# An antibody Fv against a Brevundimonas monooxygenase

A tryptophan on one of the target's helices was the landmark of this site, with three residues from the starting antibody's heavy chain (VH) and one from its light chain (VL) gathered around it. The target was an antibiotic biosynthesis monooxygenase from Brevundimonas sp. Every structure and outcome here was predicted by computer, and none was checked at the bench.

The target sequence: MYGLITRLTANPGQREALTELLVGGLAYRPGCLSYIVALDPQTHDGLWVTEVWMDEAAHKASLAMPETKSFTTRGWPMIATMHDTVVTQPVGGLGLD

The starting Fv: VH: EVQLEQSGAELMKPGASVKISCKATGYTVTRRVVEWIKQRPGHSLEWIGEIYPLAFLEYYNEKVKGKVTFTADASSNTAYMQLSSLTSEDSAVYYCARFDDGDEYWGQGTTLTVSS VL: DIELTQSPATLSVTPGDSVSLSCRASQSVISTLHWYQQKSHESPRLLIKYASTLESGIPSRFSGSGSGTDFTLSINSVETEDFGVYFCQQRLGRPFTFGGGTKLDIK

A model of the two together, with the target as the first chain:
């Protein structure tokens, strides 16, 4: 499995709209096993996105999908800062079995 | 420590292409957004665009669309900006940068001179 | 594109003077406006983030104010190391545009 944990900051006042686009637009792509969007309670505009993919190839293939291209147009402009992305090797967990 | 080290000055002829490198140390370049900025002599800073290599997310300023291509190479931990069909308007200092809410890092700049 | 207009273009002062630099946006950027200093032959350095938050390591004689479309960078009692060019940048909407700059010269 291939995991990604990303912290990002939305533009001021756009965190709610960005969350809706992430959850509604990107959570159901083929090869994605888990997709969790969480508000950062310590900031006004911070978000965490935790992803688990079958493998890195599945994640790479998802980048050409219509859902991802729609996000590039509509959602990407709402992101002020994309902070560090942590790559992980998920080994399991509730909901991933 | 985080550092961005750019390739050296370039002297080019009109119509040529050039590739400017930005080598990161202290972090993995493909896991963060790299921004590119142009500064012509006597002019302000011009934001060229950005790349998030891990997700192939790119944004180009419309003013440079078709002129500029961003890439990154994970094995060398280096981001690249290629400029094509060079003209004298492309003569400038080019910066790569990593912006993170006050944890900003800038390359030292790469001077590009295009003359006939 | 969101345009940023800085004024004055050049400001000549004596060390010890206090100055204010203006940045005006063509549409509201809320408070997503940052100030940079660039000295000759150097990369820009962040001074103020989000209109008014002083960056770590920047002297307290620098301050920022404003929101929406009108922003001000203030330098209380200019020192000789403060001479250079000052840029504002908005980061609300791509492209993340810069102002034309204000050159702070010694008189």
């Amino acid at each position: 499995m291939y995991g990604l944990i990303t912290r990002l900051t939305a533009n001021p006042g756009q965190r709610e709209a960005l969350t809706e686009l992430l959850v509604g637009g990107l959570a159901y792509r083929p090869g994605c096993l888990s997709y969790i969007v969480a508000l950062d309670p310590q900031t006004h505009d911070g978000l965490w996105v935790t992803e688990v993919w079958m493998d890195e190839a599945a994640h790479k293939a998802s980048l050409a999908m219509p859902e991802t291209k729609s996000f590039t147009t509509r959602g990407w402009p709402m992101i002020a800062t994309m902070h560090d992305t942590v790559v992980t090797q998920p080994v399991g967990g509730l909901g991933l079995d | 420590e985080v550092q961005l080290e750019q390739s050296g000055a370039e002297l080019m002829k009109p119509g040529a292409s050039v590739k400017i490198s930005c080598k990161a140390t202290g972090y993995t370049v493909t896991r963060r957004v790299v921004e590119w900025i142009k500064q012509r002599p006597g002019h302000s800073l011009e934001w060229i665009g950005e790349i998030y290599p891990l997700a192939f997310l790119e944004y180009y300023n419309e003013k440079v669309k078709g002129k500029v291509t961003f890439t990154a190479d994970a094995s060398s931990n280096t981001a690249y900006m290629q400029l094509s069909s060079l003209t004298s308007e492309d003569s400038a200092v080019y910066y790569c940068a990593r912006f993170d809410d006050g944890d900003e890092y800038w390359g030292q700049g790469t001077t590009l001179t295009v003359s006939s | 594109d969101i345009e940023l207009t800085q004024s004055p273009a050049t400001l000549s002062v004596t060390p010890g003077d206090s100055v204010s630099l203006s940045c005006r946006a063509s549409q509201s950027v809320i408070s997503t406006l940052h100030w940079y200093q660039q000295k000759s032959h150097e990369s820009p350095r962040l001074l103020i983030k989000y209109a008014s938050t002083l960056e770590s390591g920047i002297p307290s004689r620098f301050s920022g104010s404003g929101s929406g479309t009108d922003f001000t960078l203030s330098i209380n009692s200019v020192e000789t190391e403060d001479f250079g060019v000052y840029f504002c940048q908005q980061r609300l909407g791509r492209p993340f545009t810069f102002g034309g700059g204000t050159k702070l010269d010694i008189k």

That tryptophan was Trp76, and nearby ran the stretch from Thr81 to Val87, which the VH loops also gripped. Antibody residues are marked VH or VL and numbered sequentially along each chain; unmarked residues belong to the target. Each round edited the best design so far and was compared with it.

## The VH loops, from Leu63 to Thr85

We began with VH F56L, which appeared to favor predicted binding. VH Phe56, in CDR-H2, had rested against the helix residue Leu63, and leucine did the same, so an aromatic ring was apparently unnecessary. The contacts did not explain the gain, but the edit was carried forward.

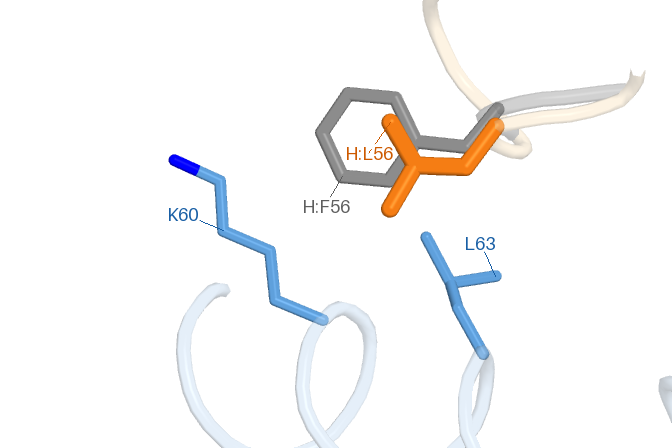
VH F56L near Lys60 and Leu63, with the old side chain gray, the new one orange and target residues blue. These views use one predicted model apiece and draw its polar contacts as dashes; only those that persist from model to model count as bonds in the text.

With VH Y52I + VL L92M, the complex was predicted to be much less stable. VH Tyr52 had lain against Trp76 and Met82 and hydrogen-bonded to Thr85, while VL Leu92 made a backbone hydrogen bond to Asn11. The variant could not be placed reliably. Isoleucine lacks tyrosine's ring and hydroxyl, but either edit could have been responsible, and both were dropped.

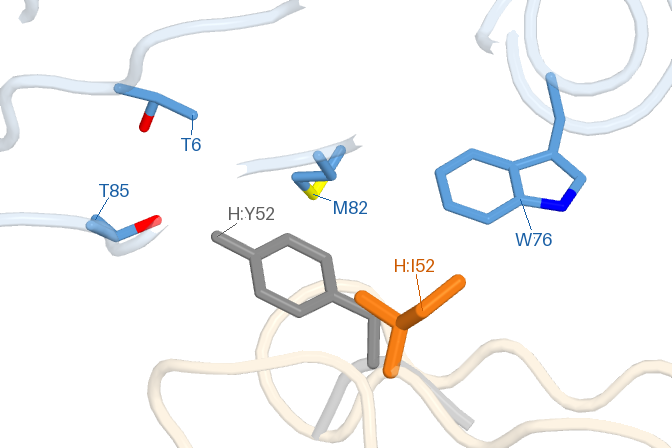
VH Y52I beside Trp76, Met82 and Thr85.

VH D101R severely compromised predicted affinity. VH Asp101, in CDR-H3, had hydrogen-bonded to Thr81; with arginine, no trustworthy binding position emerged. A long, positive side chain probably suited this polar patch poorly, and the aspartate stayed.

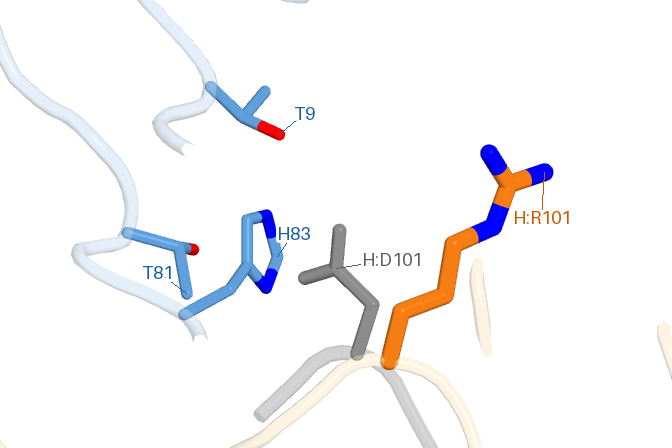
VH D101R with Thr9, Thr81 and His83.

The VH F99K variant gained strength in the modelled interaction. Phenylalanine and lysine alike only grazed Thr81. The changes came elsewhere: VH Asp101 gained packing and a hydrogen bond with His83, while VH Arg32 lost its salt bridge to Asp84 and VL Arg94 its hydrogen bond to the Ile79 backbone. The benefit may have been indirect, through a resettled CDR-H3. This became the best design so far.

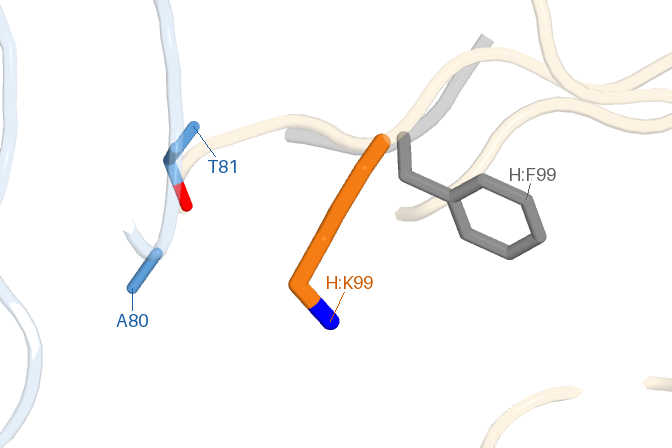
VH F99K near Ala80 and Thr81.

Under VH L54F + VH D100N, the predicted interaction was strongly disfavored. VH Leu54 had packed against Thr85, and VH Asp100 lightly touched Thr81 and His83. No dependable complex was obtained, so added bulk and lost charge could not be told apart. Neither edit was kept.

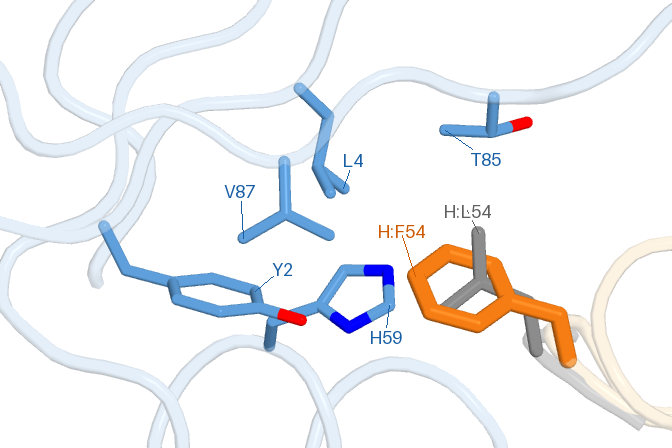
VH L54F among Tyr2, His59, Thr85 and Val87.

## Across the site: Pro12, His83 and Lys60

The next round tested VL Y50R, which hurt predicted binding. VL Tyr50, in CDR-L2, had leaned on Pro12, a natural partner for an aromatic ring, whereas arginine found no lasting contact. VL Ile30 picked up Pro12 and the VH Arg32 salt bridge returned. At Trp76, however, VH Glu50 lost its hydrogen bond, and VL Arg94 traded packing for a hydrogen bond to the backbone. The tyrosine, which may have steadied the whole arrangement, remained.

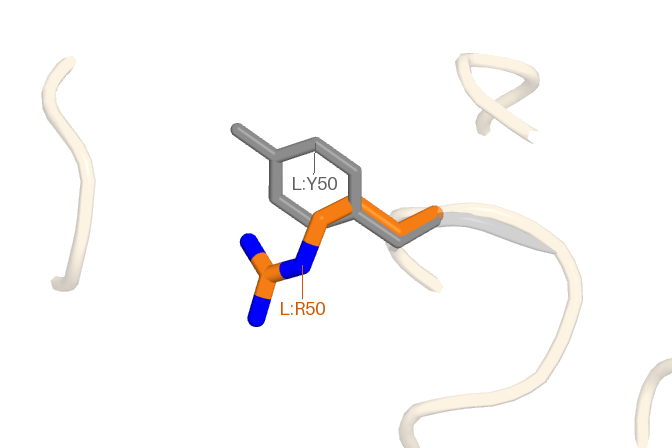
VL Y50R, with the old binder laid onto the new pose and no target residue close enough to draw.

VH R32H + VH D101T looked highly unfavorable to binding in the prediction. VH Arg32, in CDR-H1, had packed against His83 and Asp84, and VH Asp101 by then engaged His83 and formed a salt bridge with Arg7. The variant's placement was uncertain. Removing two charges that complemented the target was a plausible cause, though their shares were unknown. The pair was set aside.

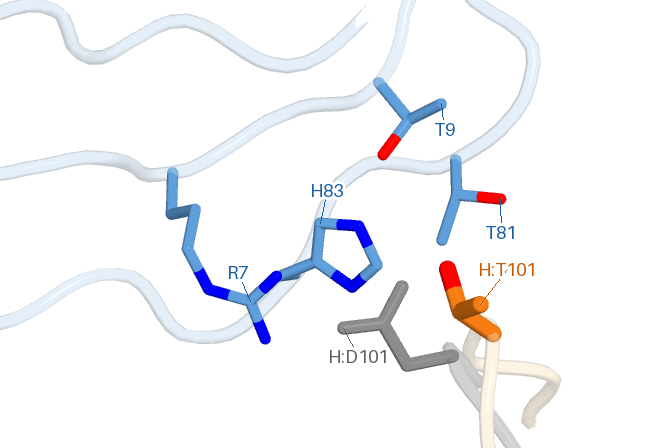
VH D101T with Arg7, Thr9, Thr81 and His83.

Once the binder acquired VH L56E, the computed complex was more stable. Glutamate kept leucine's contact with Leu63 and added a salt bridge to Lys60, while VH Arg32 regained its bridge to Asp84. Glutamate's methylenes can pack while its tip pairs with a charge, which probably suited this spot. The edit was retained.

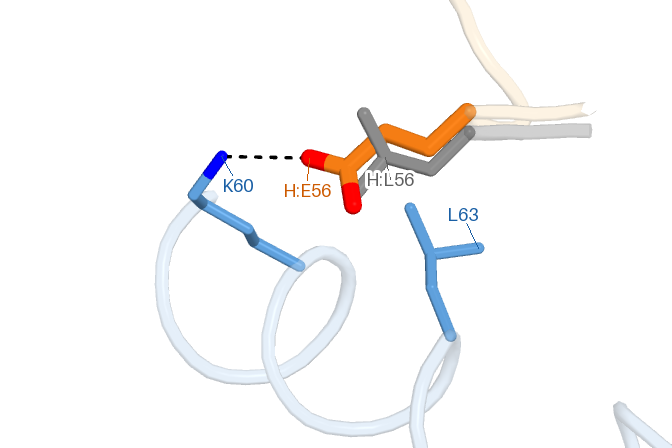
VH L56E beside Lys60 and Leu63.

VL T32S + VL L92I boosted predicted affinity. In CDR-L1, serine gave up threonine's contact with Pro12. In CDR-L3, where leucine had only brushed Asn11 and Pro77, isoleucine packed against Asn11. A snugger fit there might have helped, but the gain belonged to the pair, and both went forward.

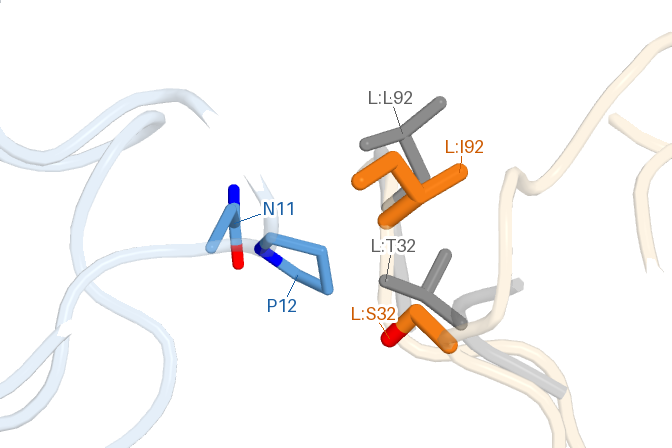
VL L92I and VL T32S near Asn11 and Pro12.

## Around Trp76 and Met82

The modelled interaction lost a great deal of strength with VH V33Y + VH L54F. VH Val33 had nestled against Trp76 and Met82, and VH Leu54 against His59 and Thr85. The variant had no credible docking position. Two new rings may have crowded the interface, though VH L54F was never tested alone. Both were discarded.

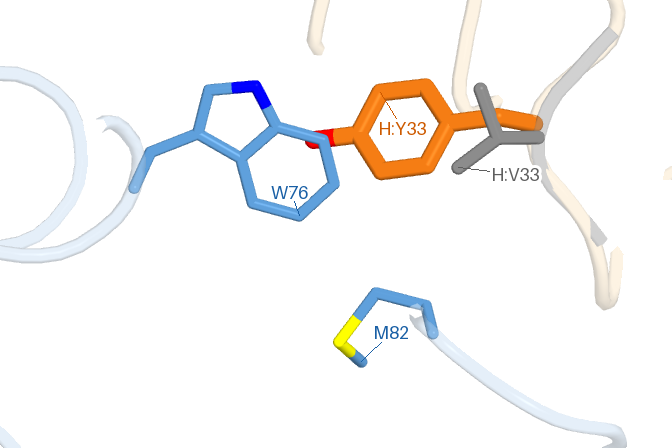
VH V33Y by Trp76 and Met82, with the variant laid onto the earlier design's pose.

Binding was predicted to be heavily disfavored under VH Y52R + VL R91E. VH Tyr52 had still bridged Trp76, Met82 and Thr85, whereas VL Arg91 merely skimmed Asn11 and Ala80. The complex could not be modelled with confidence, and the pair was rejected. Suspicion again fell on losing the tyrosine, but the accompanying charge reversal left the question open.

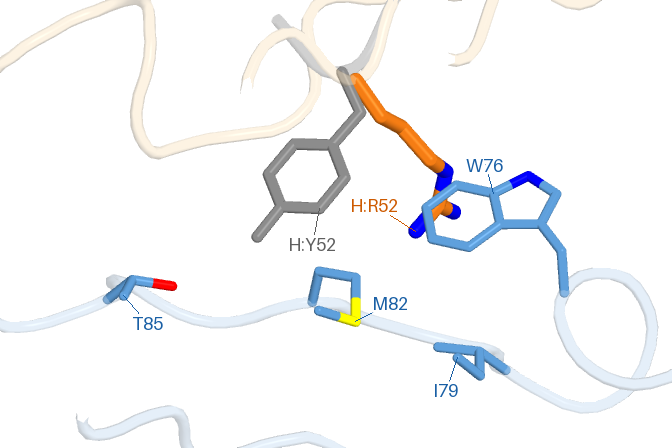
VH Y52R among Trp76, Ile79, Met82 and Thr85, with the variant laid onto the earlier design's pose.

VH V33I, when evaluated, hurt predicted binding. Isoleucine touched Trp76 and Met82 just as valine had, so the contacts offered no explanation. Together with the earlier tyrosine variant, it hinted at little spare room. Valine stayed.

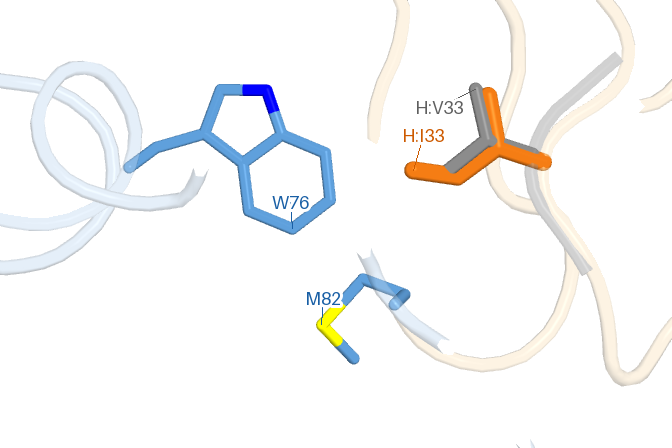
VH V33I against Trp76 and Met82.

Placed in the best design so far, VL R94Y seemed very unfavorable to predicted binding. VL Arg94, in CDR-L3, had lain against Trp76, and the tyrosine variant found no convincing position. A flexible, positive side chain can settle against an indole in ways a rigid ring perhaps could not. Arginine was kept.

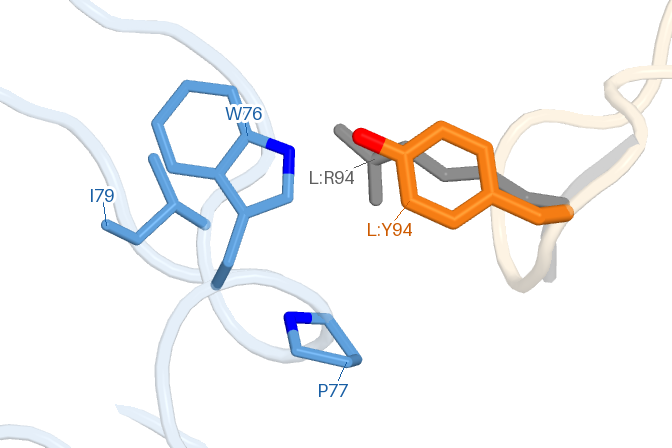
VL R94Y near Trp76, Pro77 and Ile79, with the variant laid onto the earlier design's pose.

## The flanks at Asn11 and Thr85

With VL I92S, the complex was expected to be far less stable. Serine exchanged isoleucine's packing on Asn11 for a backbone hydrogen bond. Pro12 passed from VL Tyr50 to VL Ile30 and VL Ser32, and VH Asp101 gained a salt bridge to Arg7. Those new contacts apparently could not replace the lost packing, so isoleucine remained.

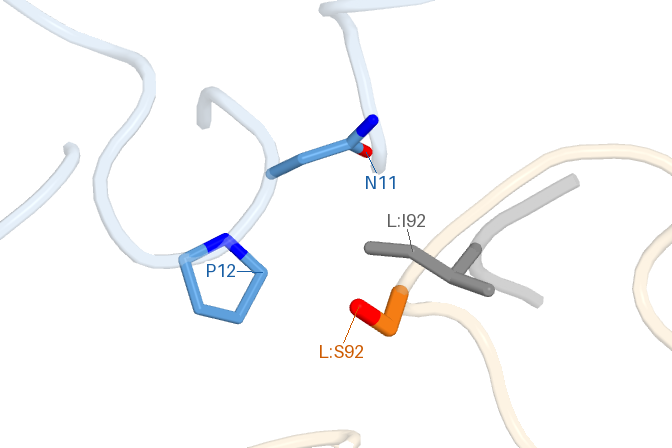
VL I92S beside Asn11 and Pro12.

VH L54N sharply compromised computed affinity. Leucine had packed against His59 and Thr85, while asparagine made only glancing contact with them and Leu63. The shorter, polar side chain probably filled this space poorly, and it was not adopted.

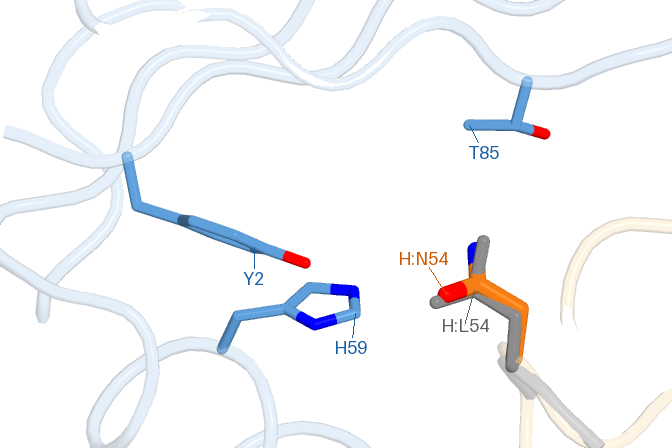
VH L54N with Tyr2, His59 and Thr85.

## The interface as a whole

The best design overall carried VH F56E + VH F99K + VL T32S + VL L92I. It was predicted to bind far better than the starting Fv, with a confidently modelled interface.

Its sequence: VH: EVQLEQSGAELMKPGASVKISCKATGYTVTRRVVEWIKQRPGHSLEWIGEIYPLAELEYYNEKVKGKVTFTADASSNTAYMQLSSLTSEDSAVYYCARKDDGDEYWGQGTTLTVSS VL: DIELTQSPATLSVTPGDSVSLSCRASQSVISSLHWYQQKSHESPRLLIKYASTLESGIPSRFSGSGSGTDFTLSINSVETEDFGVYFCQQRIGRPFTFGGGTKLDIK

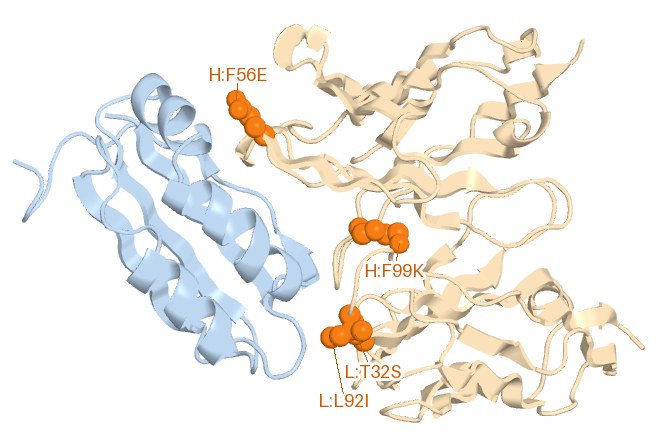
The final complex, with the target pale blue, the binder pale orange and side chains that differ from the start as orange spheres.

The predictions favored a close fit around Trp76 and Met82: a compact VH Val33 and an aromatic VH Tyr52 against both, with VH Leu57 and VL Arg94 packing on the tryptophan and VH Glu50 hydrogen-bonding to it. Along the neighboring stretch, they retained VH Arg31 on Thr85 and Val87, VH Arg32 paired with Asp84, and VH Asp100 bonded to His83.

On the flanks, they favored aliphatic side chains at VH 54 and VL 92, and tyrosine at VL 50 against Pro12. Glutamate did best at VH 56, although its Lys60 salt bridge was absent from the final model, and lysine was preferred at VH 99 despite little direct contact. They argued against enlarging VH Val33, putting arginine at VH 101 or VL 50, swapping VL Arg94 for tyrosine, and placing small polar residues at VH 54 or VL 92.